A nanobody against pyroglutamyl-peptidase I

The surface that the nanobody covered on pyroglutamyl-peptidase I from Atopobiaceae spanned two helices and neighbouring loops, with nonpolar side chains lying among charged ones. Every structure and every effect on binding described here was predicted by computation, and none was measured.

Target sequence: MEKILVTGFEPFGGEQTNPSWEVASTLPSAIGGRAVVCERIPVSFGRAPAAVLAAIRREDPSIVLCLGQAGGRAKVTPELVGINYADARIPDNDGAQPRGARLLEDAPDARFSTLPVRAMAQAMVDAGVPAAVSYTAGAFVCNAVLFSVLHALAESRPSVRAGFVHVPYSPEQARRLPGETPSMPVALMRRAIVSGLECACARG

Starting nanobody: EVQLVESGGGLVQAGGSLRLSCVASGIKSKIPAMAWYRQPPGNERDWVATIFLDSAVYADSVKGRFTVSRDNAKNTLYLQMNSLEPEDTATYYCWDLIRDIWGQGTLVTVSS

Computed backbone of the complex, before any changes:
Amino acid sequence: MEKILVTGFEPFGGEQTNPSWEVASTLPSAIGGRAVVCERIPVSFGRAPAAVLAAIRREDPSIVLCLGQAGGRAKVTPELVGINYADARIPDNDGAQPRGARLLEDAPDARFSTLPVRAMAQAMVDAGVPAAVSYTAGAFVCNAVLFSVLHALAESRPSVRAGFVHVPYSPEQARRLPGETPSMPVALMRRAIVSGLECACARG
Amino acid sequence: EVQLVESGGGLVQAGGSLRLSCVASGIKSKIPAMAWYRQPPGNERDWVATIFLDSAVYADSVKGRFTVSRDNAKNTLYLQMNSLEPEDTATYYCWDLIRDIWGQGTLVTVSS
Repeated sequence: MEKILVTGFEPFGGEQTNPSWEVASTLPSAIGGRAVVCERIPVSFGRAPAAVLAAIRREDPSIVLCLGQAGGRAKVTPELVGINYADARIPDNDGAQPRGARLLEDAPDARFSTLPVRAMAQAMVDAGVPAAVSYTAGAFVCNAVLFSVLHALAESRPSVRAGFVHVPYSPEQARRLPGETPSMPVALMRRAIVSGLECACARG
Repeated sequence: EVQLVESGGGLVQAGGSLRLSCVASGIKSKIPAMAWYRQPPGNERDWVATIFLDSAVYADSVKGRFTVSRDNAKNTLYLQMNSLEPEDTATYYCWDLIRDIWGQGTLVTVSS
């Protein structure tokens, strides 16, 4: 049985949980006829891309979906592109804070997701979840993972399809934040990810 | 064809030091993202250290004793190992994260 690798992040910024890991670790054991395996990754420029690539080598998946949290967004957002750039507003969990630096010196400026992100976003909407394609994964650890994984796969495992989806704050997280911060129940995030992965598997 | 070759392993007494090298050949560009792993006898490979964006991170078991550095002019990654302990006995491998290429390994034996 072919495998889907799904990653989620450890907690960051004083939070006790991360919805990306809550979703990843509670997915069904099979989606679209493929076994689902999950990996929790550190919020670390130095360790996160290596952790994902090591999991890919170990599990030999046909599909890789990395999940992360994008606070302030109201929708689940499949990412179109990772960029070869890091500009961290705050330090990561290992204290790294690159400021306006390339991630990989001998690599292109950008890599597109190899998942059908437009179709995935539509499948999420059709399943009743607010979703849209995003054109920026930011310049923090999430983007570093997205770009580095896409570039490495293009170089060494080009048949493996990979992408990134950002999820909003959970309601519990948003309750502790100012004003009317957008949020989404984790169960709804999970429904989106299942629908998006079913779509990716069908188009394989 | 890109290849990685580790060297500098050997037998050393506890408390001693070694410097491992990983030379990348068959490439014209800098080594972008590299890691050191080690495989103790009869065990799985364990992560030791990673260098990415000129920032190095280390496993807790080696922090303060091991240092990763690189010489881009020589396409060489180094692992300086100080205050060696018998538990550091392993075959040490370098890994090019992007090309998914491993070296053949170099054996480090730390005697008590």

Both chains were numbered sequentially, without an antibody numbering scheme. Each mutant was made from the running best, initially the starting nanobody, and compared with it.

L97K replaced a CDR3 leucine that rested against the target's Ala50. The mutant was predicted to bind far more weakly. No reliable bound structure emerged, probably because a charged amine was costly to bury against a nonpolar stretch of helix.

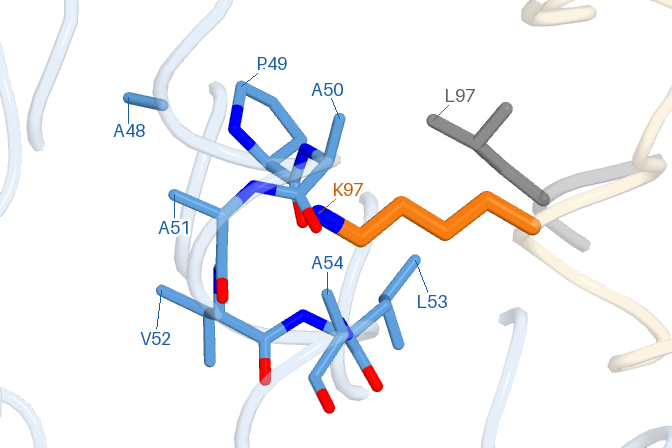
L97K laid onto the earlier design's pose near target Pro49, Ala50 and Leu53, with the old side chain gray, the new one orange and target residues blue. Only one of the repeated predictions is pictured each time, with dashes for its possible hydrogen bonds; some don't hold up in repeat predictions, and the text doesn't count them.

P32G+L97I+I98V altered Pro32 in CDR1, which touched the target's Leu104; Leu97, which touched its Ala50; and Ile98, which met its Leu104, Ala152 and Glu155. Predicted affinity was much lower, and the complex could not be modelled with confidence. A looser CDR1 or poorer CDR3 packing may have been responsible, but the effects could not be separated.

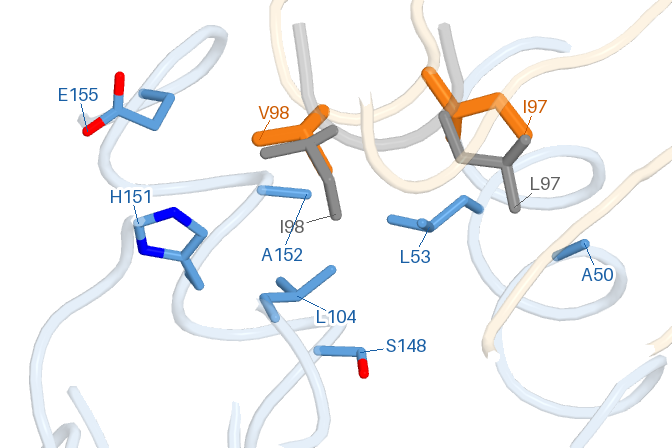
L97I and I98V near target Ala50, Leu104, Ala152 and Glu155.

In S29A+F52V+R99K, the original Ser29 hydrogen-bonded to the target's Asp106, Phe52 in CDR2 lay against its Phe45, Gly46, Leu103 and Leu104, and Arg99 grazed its Ser156. This mutant was predicted to bind much more weakly and had no dependable placement. Losing the broad aromatic ring was a plausible cause, though the other substitutions may have contributed.

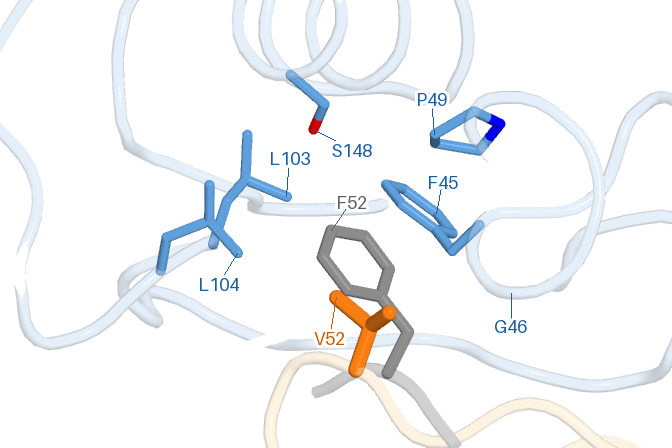
F52V near target Phe45, Gly46, Leu103 and Leu104.

K28T changed a CDR1 lysine with no consistent target contact. Predicted affinity was about the same, and the running best was retained. Threonine also stayed clear of the target, suggesting that this position lay outside the interface.

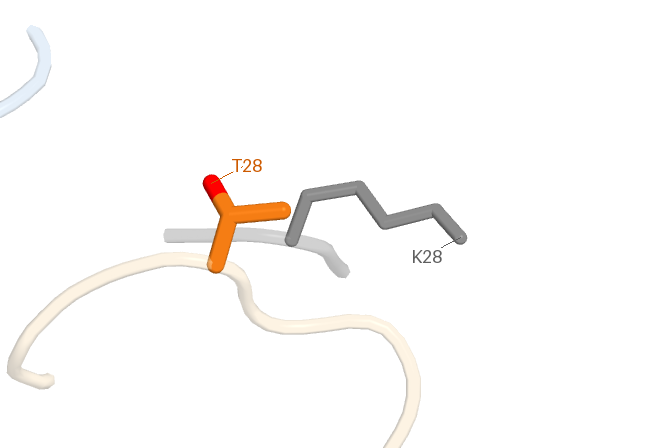
K28T, with no target residue close enough to be drawn.

D100V replaced the CDR3 aspartate that formed salt bridges with the target's Arg57 and Arg157. Predicted affinity was far lower, and the nanobody's position became uncertain. Valine could not pair with arginine, so the substitution probably removed an electrostatic anchor.

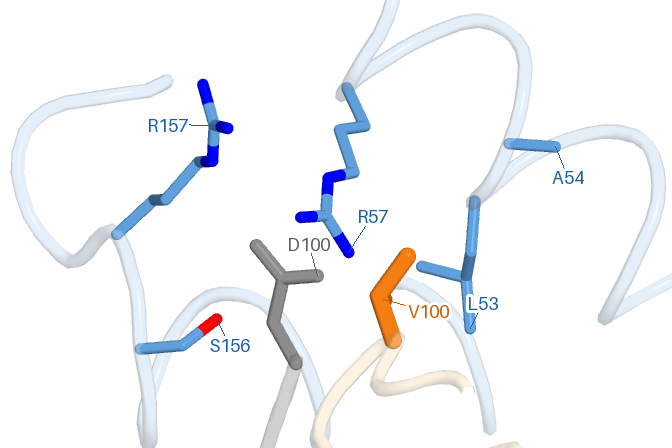
D100V near target Arg57 and Arg157.

S29H exchanged the serine that hydrogen-bonded to the target's Asp106. The mutant was predicted to bind about as tightly as the running best and was not kept. Histidine leaned against Asp106 without the hydrogen bond, which suggested that the bond was worth little or that the new contact compensated.

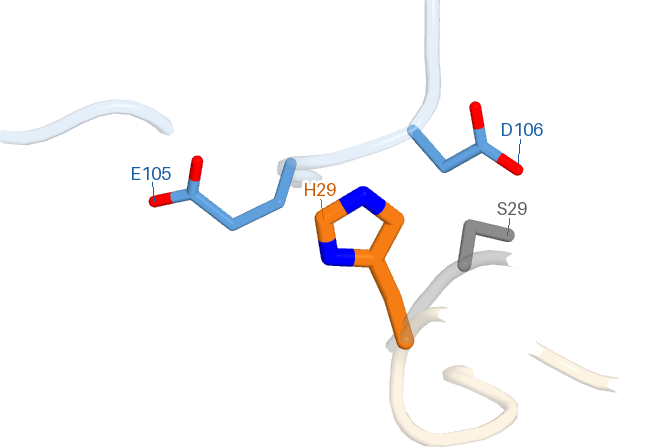
S29H near target Glu105 and Asp106.

P32S+L53M+A56T changed Pro32, beside the target's Leu104, and two CDR2 residues: Leu53, which touched the target's Pro98 and Leu103, and Ala56, which made no lasting contact. The mutant was predicted to bind far more tightly and became the running best. Met53 kept the leucine's partners and also reached the target's Ala86, while Ser32 only brushed Leu104 and Thr56 remained out of contact. The longer, flexible methionine may have fitted the loops better, but no substitution was tested alone.

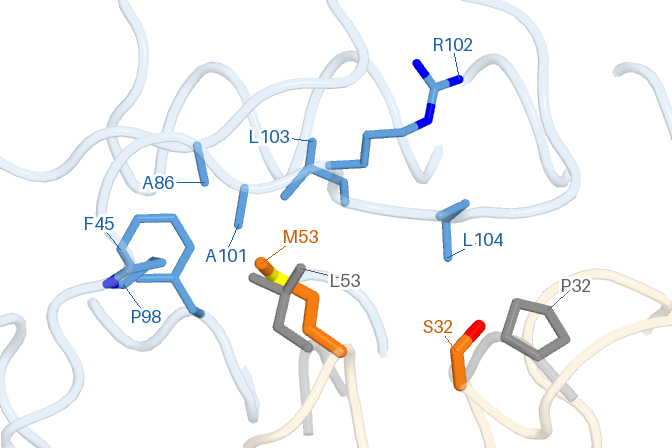
L53M and P32S near target Ala86, Pro98, Leu103 and Leu104.

V57L lengthened a CDR2 valine that sat against the target's Gly46, Arg47 and Asp94. Predicted affinity was lower. Leucine touched the same residues, so the contacts did not explain the loss.

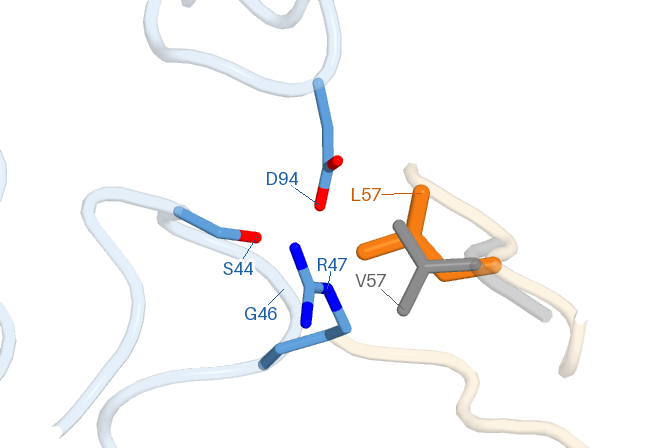
V57L near target Gly46, Arg47 and Asp94.

M53E substituted the methionine lying among the target's Ala86, Pro98 and Leu103. The mutant was predicted to bind much more weakly, with no convincing bound arrangement. Glutamate had a similar reach, but its carboxylate would probably have shed water without finding a compensating partner on this nonpolar patch.

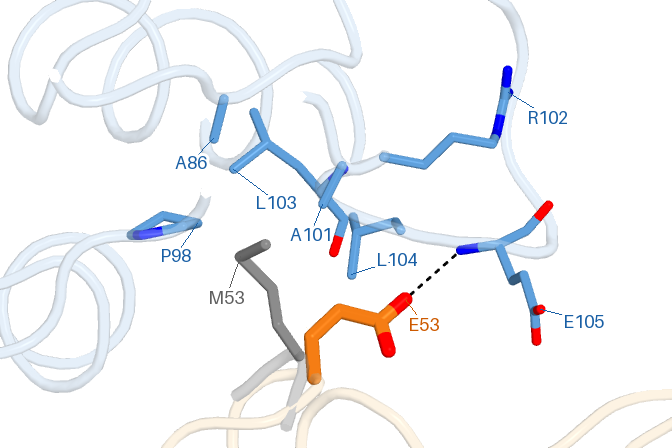
M53E near target Ala86, Pro98 and Leu103.

I98F put an aromatic ring in place of the isoleucine touching the target's Leu104, Ala152 and Glu155. Predicted affinity was much lower. The phenylalanine still met Leu104, but exchanged the other partners for the target's Ser148 and His151. The ring may have been too bulky to sit against the helix as isoleucine had.

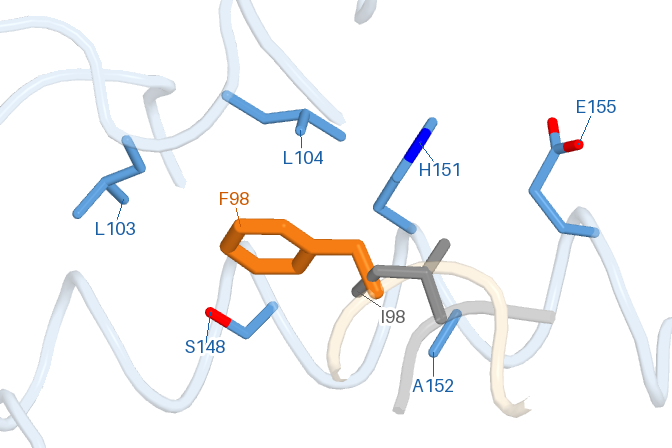
I98F near target Leu104, Ser148, His151, Ala152 and Glu155.

A33F enlarged a CDR1 alanine that only skimmed the target's Leu104. This mutant was predicted to bind more tightly and took over as the running best. The ring contacted the target's Pro49, Ala50, Leu53 and Leu104, apparently filling a nonpolar space between helix and loop. Elsewhere, the nanobody's Phe52 picked up contact with the target's Phe45, and its Ile98 with the target's His151.

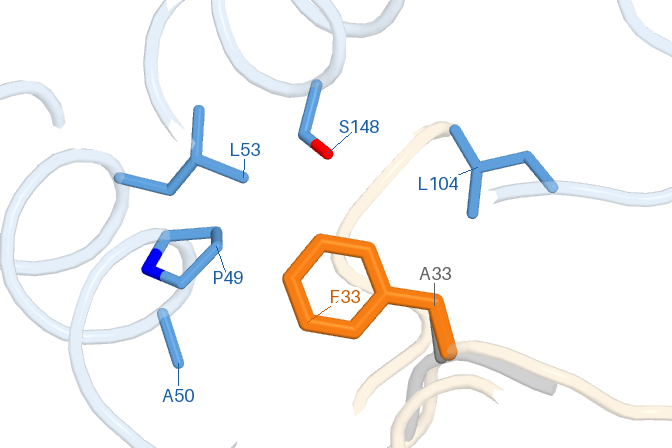
A33F near target Pro49, Ala50, Leu53 and Leu104.

F52L replaced the ring that by then lay against the target's Phe45, Pro49, Leu103 and Leu104. Predicted affinity was lower. Leucine held on to Leu104 alone, suggesting that a nonpolar side chain also needed breadth to span this site.

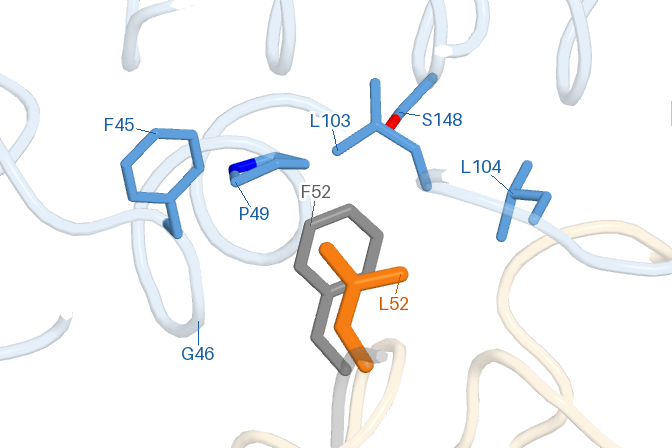
F52L near target Phe45, Pro49, Leu103 and Leu104.

S55L changed a CDR2 serine in marginal contact with the target's Ala96. Predicted affinity was higher, and the mutant became the running best. Leucine settled against the target's Phe45 and Ala96, probably burying nonpolar surface that serine had left open. The nanobody's Ile98 also gained a backbone hydrogen bond to the target's Ser156.

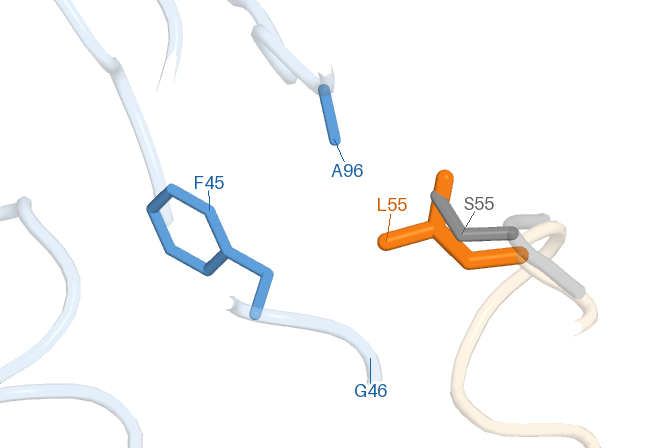
S55L near target Phe45, Gly46 and Ala96.

F52S substituted serine for the ring contacting the target's Phe45, Pro49, Leu103 and Leu104. The mutant was predicted to bind far more weakly. Serine made only a glancing contact with Leu103, the nanobody's Met53 traded the target's Pro98 for Arg102, and the backbone hydrogen bond from Ile98 disappeared. Emptying this site seemed to unsettle the wider interface.

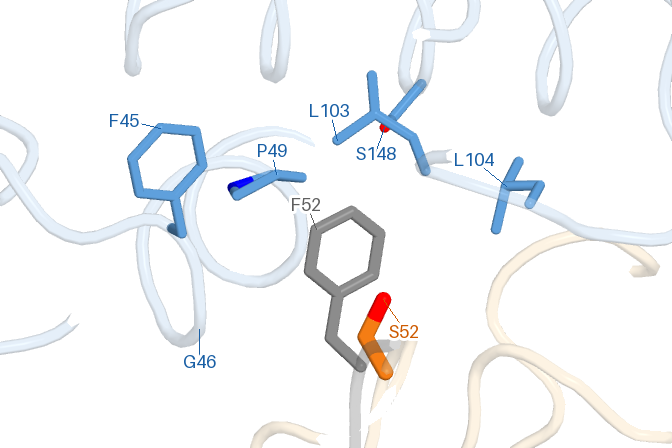
F52S near target Phe45, Pro49, Leu103 and Leu104.

K30R+F52V+V57T altered Lys30, which touched the target's Glu105; Phe52, with the same partners as before; and Val57, which touched its Gly46 and Arg47. Predicted affinity was lower. Arg30 stayed against Glu105 and added a backbone hydrogen bond to the target's Asp106, Thr57 kept the valine's partners, and Val52 reached only Gly46. The nanobody's Leu55 also met Gly46, but its Phe33 lost the target's Pro49, Ala50 and Leu53. The missing ring was a likely cause, consistent with the other substitutions at position 52, although its effect was not isolated here.

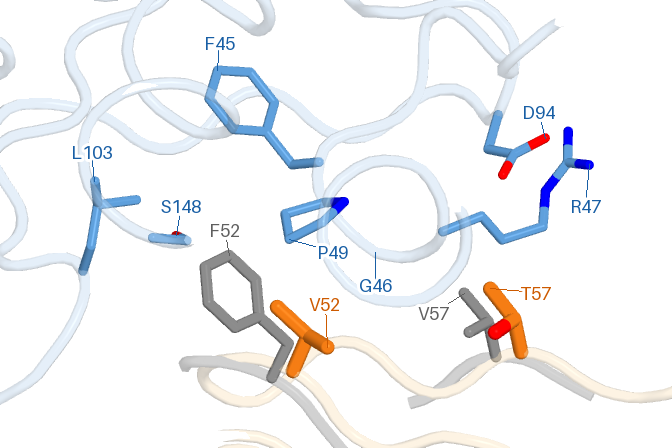
F52V and V57T near target Phe45, Gly46, Arg47, Pro49 and Leu103.

The best design overall carried P32S+A33F+L53M+S55L+A56T. It was predicted to bind far more tightly than the starting nanobody, and its interface was modelled with confidence.

Final nanobody: EVQLVESGGGLVQAGGSLRLSCVASGIKSKISFMAWYRQPPGNERDWVATIFMDLTVYADSVKGRFTVSRDNAKNTLYLQMNSLEPEDTATYYCWDLIRDIWGQGTLVTVSS

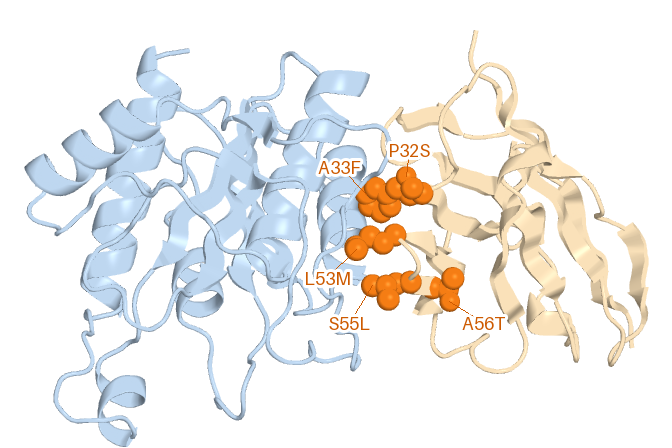
The whole final complex, with the target pale blue, the nanobody pale orange and the side chains that differ from the start as orange spheres.

The predictions favored a broad nonpolar core with a charged anchor beside it. Phenylalanines at nanobody positions 33 and 52 carried that core, sharing the target's Pro49 and Leu104 and reaching its Leu53 and Phe45, respectively. Leucine at position 55 extended the cover over the target's Phe45 and Ala96. Methionine at 53 suited the patch around the target's Pro98 and Leu103, though it arrived with two other substitutions. In CDR3, the predictions favored leucine at 97, isoleucine at 98 and an aspartate at 100 facing the target's Arg57 and Arg157. The nanobody's Trp47, Trp95 and Trp102 also lined the interface but were never varied, while positions 28 and 29 tolerated the single substitutions tried.

The changes to avoid, by these predictions, were lysine at 97, glutamate at 53, loss of the acid at 100 and a smaller side chain at 52. Added bulk was favored at 33 and 55, where small residues had left nonpolar target surface within reach, and disfavored at 57 and 98, where valine and isoleucine were already in close contact.